# Side-chain changes in a minibinder against the acetolactate synthase small subunit

The target was the small, regulatory subunit of a bacterial acetolactate synthase. Its binding site comprised a serine-rich helix face, the adjacent edge of a β-sheet and a nearby stretch from later in the chain.

Target sequence: MRHTLSILVKNEAGVLSSISGLFSGRGYNIESLTVAPTIDNAFSRITIVTTGDNAVIEQISKQLNRLINTIKVVELSGDDCIDRELILCKVTAKDEDRSEILRIAEIFHAQIIDVSPKTYTIEAIGDNRQITSLIELLRPIGIKEIVRSGKVAISRENQFISLNQKLGIGATDK

Starting 78-residue binder: GKYTFEPPAGGKLEIKKSKDGAFITYRYDIEKAKTNPTKELAKFAKFLDSFDAESLPFSYQLQPDPAIMTAILKLKKN

A model of the two together, with the target as the first chain:
Amino acid sequence: MRHTLSILVKNEAGVLSSISGLFSGRGYNIESLTVAPTIDNAFSRITIVTTGDNAVIEQISKQLNRLINTIKVVELSGDDCIDRELILCKVTAKDEDRSEILRIAEIFHAQIIDVSPKTYTIEAIGDNRQITSLIELLRPIGIKEIVRSGKVAISRENQFISLNQKLGIGATDK
Amino acid sequence: GKYTFEPPAGGKLEIKKSKDGAFITYRYDIEKAKTNPTKELAKFAKFLDSFDAESLPFSYQLQPDPAIMTAILKLKKN
């Protein structure tokens, strides 16, 4: 079962190595991990996608909360969050395939961002199911290169803990 | 400081260092490397600690392609 963890941390040296070391030392997997500062550069948000049952996720959350730099750990469920991943996918653009590439891009609301005599490069943003389906449709055409951002996720209304809500500034979460 | 990292067989590490920053990409083939991807991430994260960075935007994605890790470091000024 795939789980998404949103972790608010102090943006200090060693935080990424502490979290990845925790996962490594305990044998937890990481499918993707992204780190970016929040609007306040003193803090960063880390989005981790991992697999396991609910007991494993509960253990992971407890262990993450024990790290000195961790401010908050939240599991984001599919119904209560918005998640996206960006991919850039370079495909072989043979004459016979060009129409199919354009149709696939249209179906997934993807953009063709670069065109060369032999390749198209497709930009797509979507959730895991959409990105996986797009890749599987492009694979028979020929994927020369793919780069993925990893998932980012944000809670819907009233589910996310912001720094302001954590500190009580303008808190409206009930 | 000294930046040492030993990728597994077939792994590729690229560092583009500038006056105020670094762009680091690490790519390896999971099947050929015969290594645990989470252990590789932890090793790479420790390597990044050696840069004494001011900020560390980072992305890592496993499947379905080779593992790719990308870090954009803003280095502290001397």

All structures and effects on binding described here were computed rather than measured.

In the starting model, binder strand 3 paired with the target sheet through backbone hydrogen bonds from F58, Y60 and L62 to target V35, L33 and E31, respectively. Binder helix 1 laid T38, L41, A42, A45 and D49 along the target helix, from L16 to S24. Each variant was compared with the parent sequence, meaning the best design up to that point. All changes were in the binder.

(1) For R27H/D65M, predicted binding to the target was lower, and neither change was kept. Binder R27, in strand 2, had formed a salt bridge with target E145, whereas the shorter, mostly uncharged histidine held no stable contact. Loop position 65 had no lasting contact in either form, so the lost charge pair was the likelier cause.

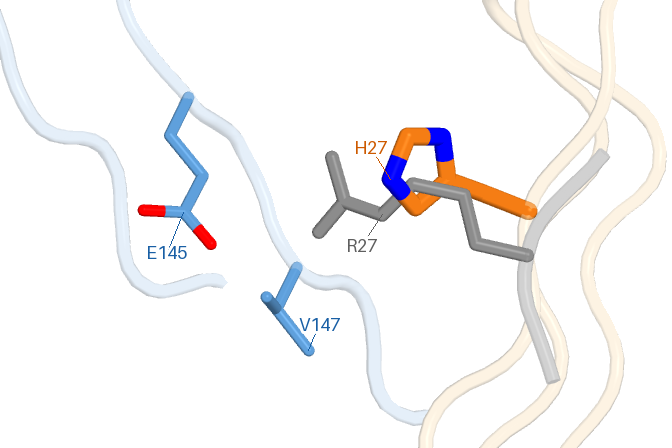
R27H near target E145 and V147, with the old side chain in gray, the new one in orange and target residues in blue. Here and below, any dashes link polar atoms that lie close in one sampled model; the discussion ignores those that don't recur across predictions.

(2) The modelled interface for K46G/L62D was worse than that of the parent sequence, which was retained. Binder position 46 still only grazed target S17, and D62 kept the backbone bond and packing with target E31. Binder P64 gained contact with target I146, while binder T38 lost its hydrogen bond to the target Y28 backbone. Repulsion between the two carboxylates, or a helix loosened by glycine, may have been responsible.

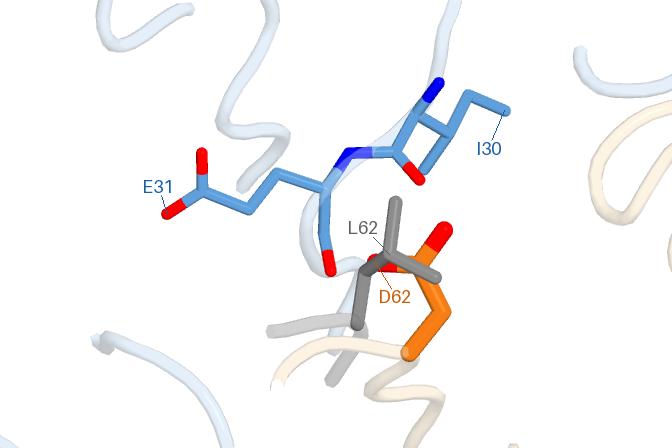
L62D beside target I30 and E31.

(3) The predicted effect of L62V/P66E on binding was favorable, and this variant became the parent sequence. Binder V62 kept the backbone bond to target E31 but no longer packed against it, and binder L41 lost contact with target I30. Position 66, in binder strand 4, made no persistent contact before or after. Valine generally suits β-strands, but the contacts did not explain the gain.

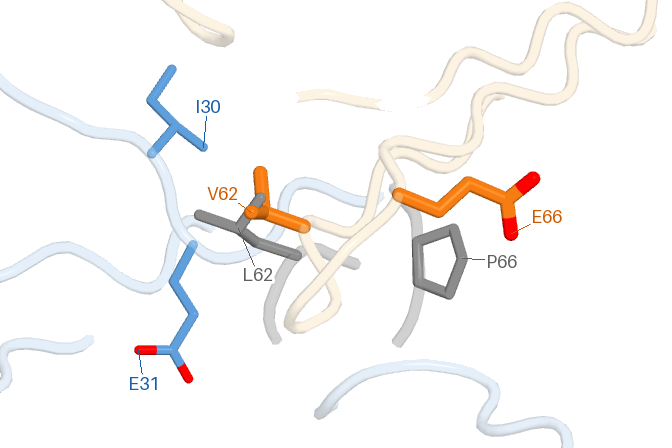
L62V/P66E with target I30 and E31.

(4) Once K39S/A42H was in the sequence, predicted affinity was essentially unchanged, and the pair was not adopted. Binder position 39 remained at the fringe of target S24. Where binder A42 had rested on target S20 alone, histidine reached S17, S20, G21 and S24, hydrogen bonding to S20 and the backbones of S17 and G21. The site evidently had room for a larger polar residue, but the added contacts brought no net benefit.

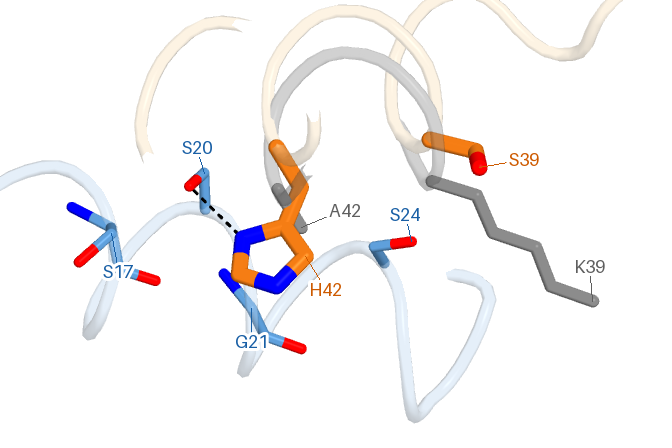
K39S/A42H facing target S17, S20, G21 and S24.

(5) The L41Y/D49S variant, built from the parent sequence, was predicted to be a far weaker binder and was discarded. Binder L41 had packed against target S20, and binder D49 had hydrogen bonded to target S17 and the G14 backbone. The variant could not be placed reliably on the target, leaving its contacts unknown. Tyrosine may have crowded the two helices, or serine may have been too short to replace aspartate.

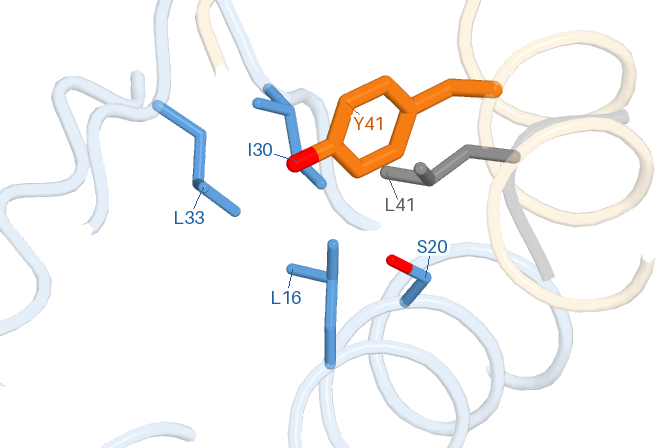
L41Y with target L16, S20, I30 and L33.

(6) For D49H/V62H, computed binding was much lower, and the parent sequence stood. No dependable bound arrangement emerged to show what became of the bonds from binder D49 to target G14 and S17, or from binder V62 to target E31. This second large loss involving D49 suggested that a carboxylate suited the start of the target helix, although another change accompanied its removal each time.

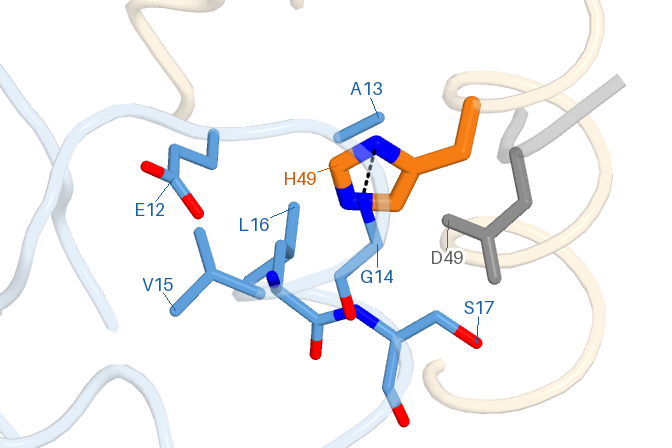
D49H near the target segment from E12 to S17.

(7) The modelled interface for K39L/V62T was about equal to that of the parent sequence, which remained in place. Binder L39, like lysine, only brushed target S24. Binder T62 preserved the strand pairing and added a hydrogen bond to the target E31 backbone, and binder L41 regained contact with target I30. Threonine shares valine's β-branched shape, which may explain the tolerance.

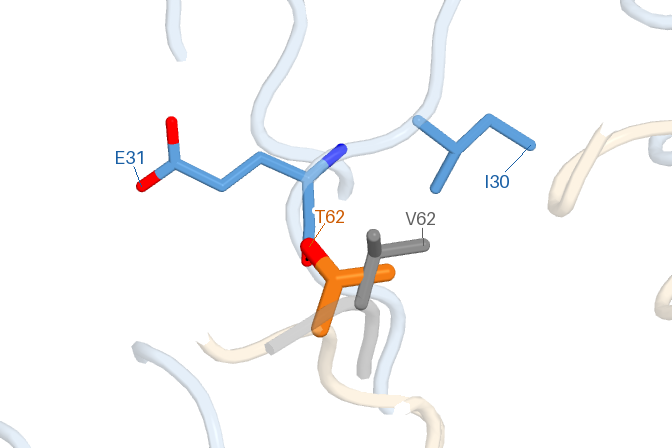
V62T beside target I30 and E31.

(8) The predicted effect of L48K/L56M on binding was strongly unfavorable, and both changes were dropped. Both binder leucines had been near target L16, with L56 packed against it and L48 in marginal contact. The variant had no reliable placement. A charge beside this hydrophobic patch could have disturbed the interface or the binder's fold, though a contribution from methionine could not be excluded.

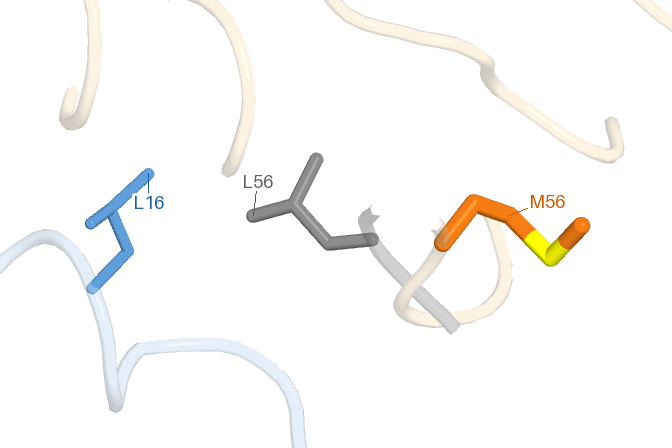
L56M next to target L16.

(9) With D52N/L56A in the sequence, expected affinity stayed about the same, as did the choice of parent sequence. Binder loop residue 52 lost a glancing contact with target A13, and alanine at binder position 56 gave up the packing on target L16. That leucine contact therefore appeared dispensable, at least alongside D52N.

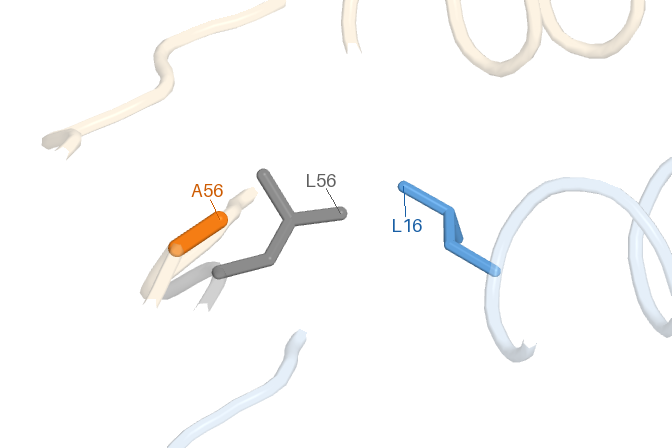
L56A next to target L16.

(10) Built from the parent sequence, E54Y/L56V was the weaker binder by a wide predicted margin and was set aside. Binder Y54 skimmed target E12 as well as N11, which glutamate had already approached. Binder V56 left target L16 for a faint contact with N11, while binder L41 picked up target I30. Because losing the L16 contact had been tolerated in variant 9, the contacts did not account for so large a drop.

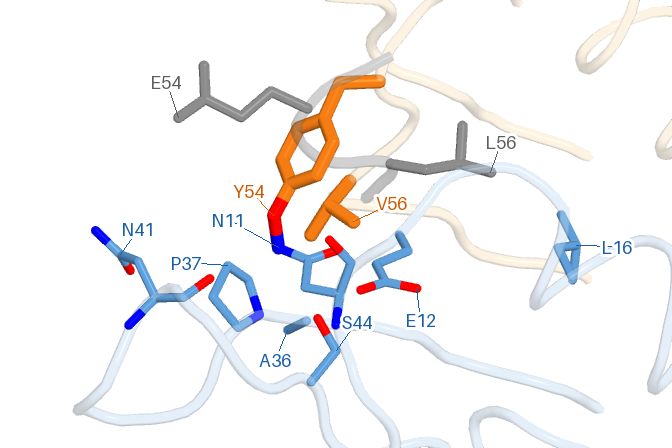
E54Y/L56V with target residues including N11, E12 and L16.

(11) For K46N/Q61L, predicted binding was lower, and the pair was not carried forward. Binder Q61 had lain loosely among target E31, S32, R148, S149 and G150, whereas leucine packed against R148. Binder position 46 stayed in marginal contact with target S17, but binder T38 lost its hydrogen bond to the target I30 backbone. That loss, or asparagine's low helix propensity, may have outweighed the new packing.

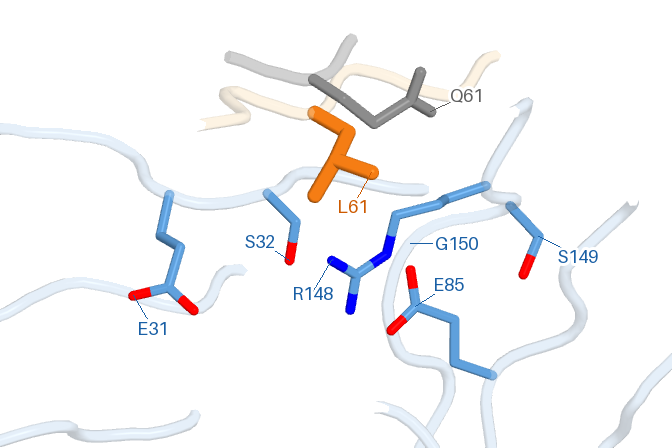
Q61L among target E31, S32, E85, R148, S149 and G150.

(12) The computed interface for A45H/L48F was far worse than that of the parent sequence, and the variant was rejected. Binder A45 had sat against target L16 and S17. Histidine kept those contacts, extended to target S20, and hydrogen bonded to S20 and the L16 backbone. Binder position 48 lost its light touch on target L16, while binder L41 gained target I30. Despite the new bonds, bulk at either position may have strained the seating of helix 1.

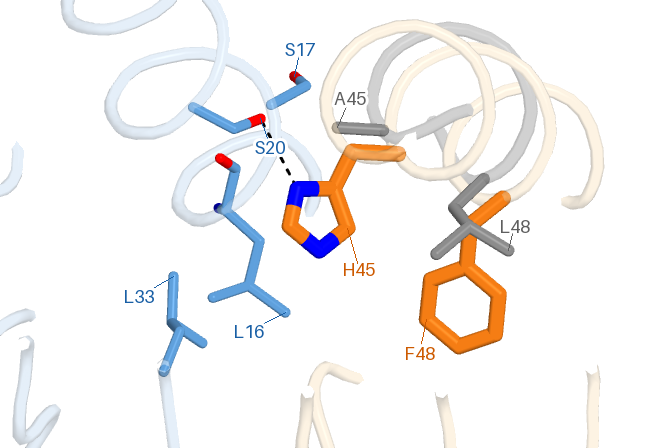
A45H/L48F with target L16, S17, S20 and L33.

(13) Y60F/Q61V had a favorable predicted effect on binding and became the new parent sequence. Binder F60 retained tyrosine's packing on target I30, S32 and L33 and its backbone bond to L33, so the hydroxyl appeared unnecessary. Binder V61 replaced glutamine's loose contacts with packing on target R148. New hydrogen bonds joined binder N36 to target N29 and binder S59 to the target S149 backbone. Valine may have steadied the strand, but neither change was tested alone.

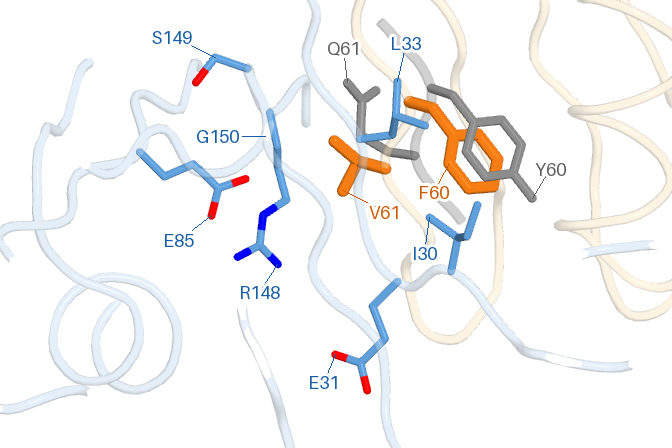
Y60F/Q61V with target residues including I30, L33, R148 and S149.

(14) Once A42D/P57A was in the sequence, predicted affinity was higher, and both changes passed into the parent sequence. Binder D42 kept alanine's contact with target S20, added packing on S24, and hydrogen bonded to S20 and the G21 backbone. Binder position 57 stayed lightly against target V35 and ceased to brush P37. Aspartate can accept bonds from serine hydroxyls, and removing proline may have relaxed strand 3, so either could have contributed.

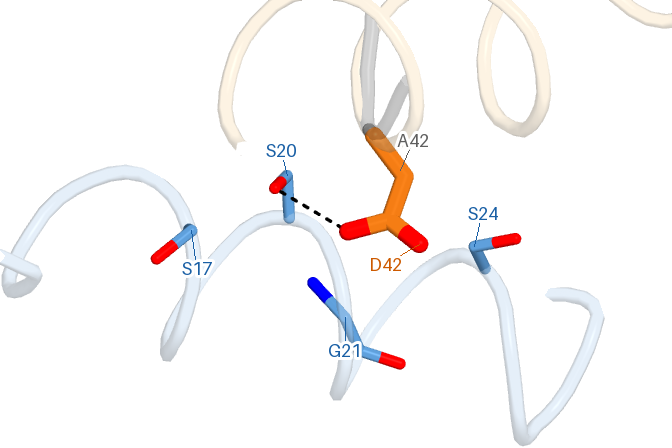
A42D facing target S17, S20, G21 and S24.

(15) The S55N/F58N variant was predicted to bind more weakly than the parent sequence and was not kept. Binder N58 maintained the backbone bond to target V35 and packing on L16 and V35, but lacked phenylalanine's contact with L33. Binder N55 grazed target L16 in addition to N11, and binder L56 came off L16. Placing a small polar amide on this hydrophobic patch was the most plausible cost.

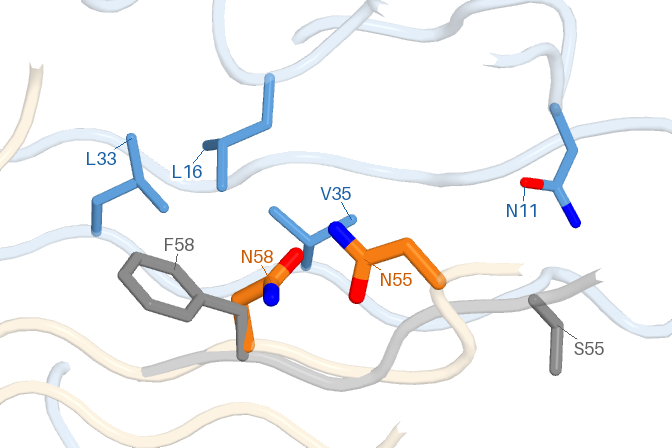
S55N/F58N with target N11, L16, L33 and V35.

(16) For D42S/A45I, modelled binding was lower, leaving the parent sequence as it was. Binder S42 still packed on target S20 but lost aspartate's hydrogen bonds and its contact with S24. Binder I45 met target L16 and S17 as alanine had, yet binder L56 and F58 both lost their packing on L16. The bulkier isoleucine may have displaced these neighbors from the target leucine.

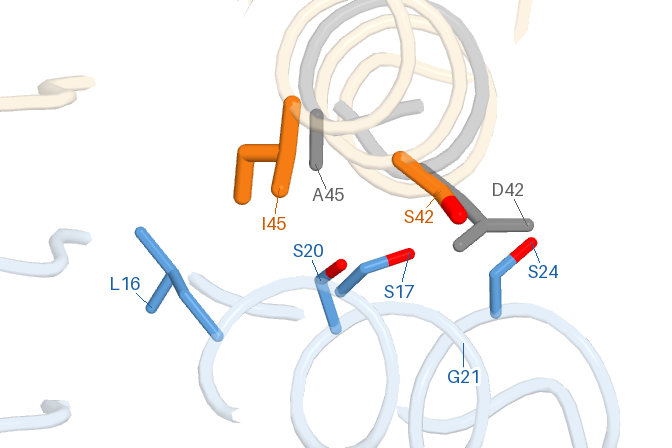
D42S/A45I along target L16, S17, S20, G21 and S24.

(17) The predicted interface for D42A/E54L was on a par with that of the parent sequence, which was kept. Binder A42 retained only the packing on target S20, binder position 54 remained peripheral to target N11, and binder F60 lost contact with target S32. The aspartate's hydrogen bonds thus seemed inessential. P57A may have mattered more in variant 14, unless E54L masked a loss here.

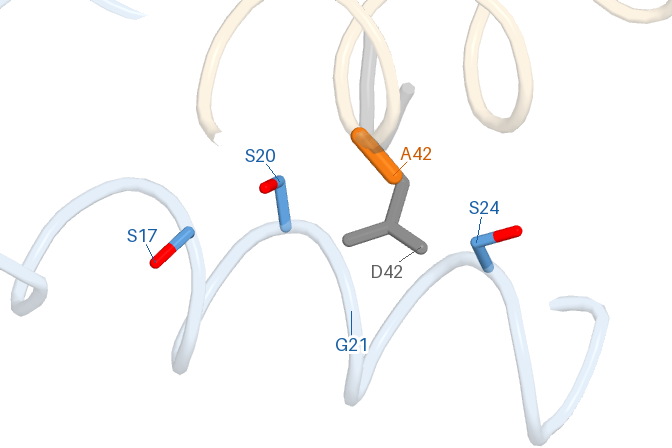
D42A facing target S17, S20, G21 and S24.

The best design was variant 14, which carried A42D/P57A/Y60F/Q61V/L62V/P66E. It was predicted to bind far better than the starting binder, and its interface was modelled with confidence.

Final sequence: GKYTFEPPAGGKLEIKKSKDGAFITYRYDIEKAKTNPTKELDKFAKFLDSFDAESLAFSFVVQPDEAIMTAILKLKKN

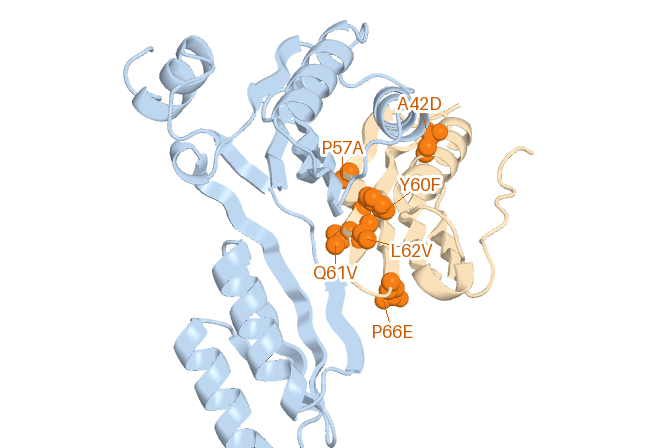
The final complex, with the target in pale blue, the binder in pale orange and side chains that differ from the start as orange spheres.

Overall, the predictions favored a binder strand paired with target E31, L33 and V35. Its preferred side chains were phenylalanines at 58 and 60, covering target L16, I30, L33 and V35, valine at 61 against target R148, and a small β-branched residue at 62. Alanine in place of proline at 57 accompanied one gain.

On binder helix 1, the favored designs kept T38 against target F23, S24 and I30, leucine at 41, a small alanine at 45, and D49 bonded to target S17. Binder position 42 accommodated alanine, histidine or aspartate. Outside the helix, binder R27 supplied a salt bridge to target E145.

Because changes came in pairs, the cautions were inferences. The predictions disfavored bulkier residues at binder positions 41 and 45, replacement of R27, K46, L48 or D49, a small polar residue at 58, aspartate or histidine at 62, and the E54Y/L56V combination. Extra hydrogen bonds to the target's serine-rich helix did not reliably improve predicted binding.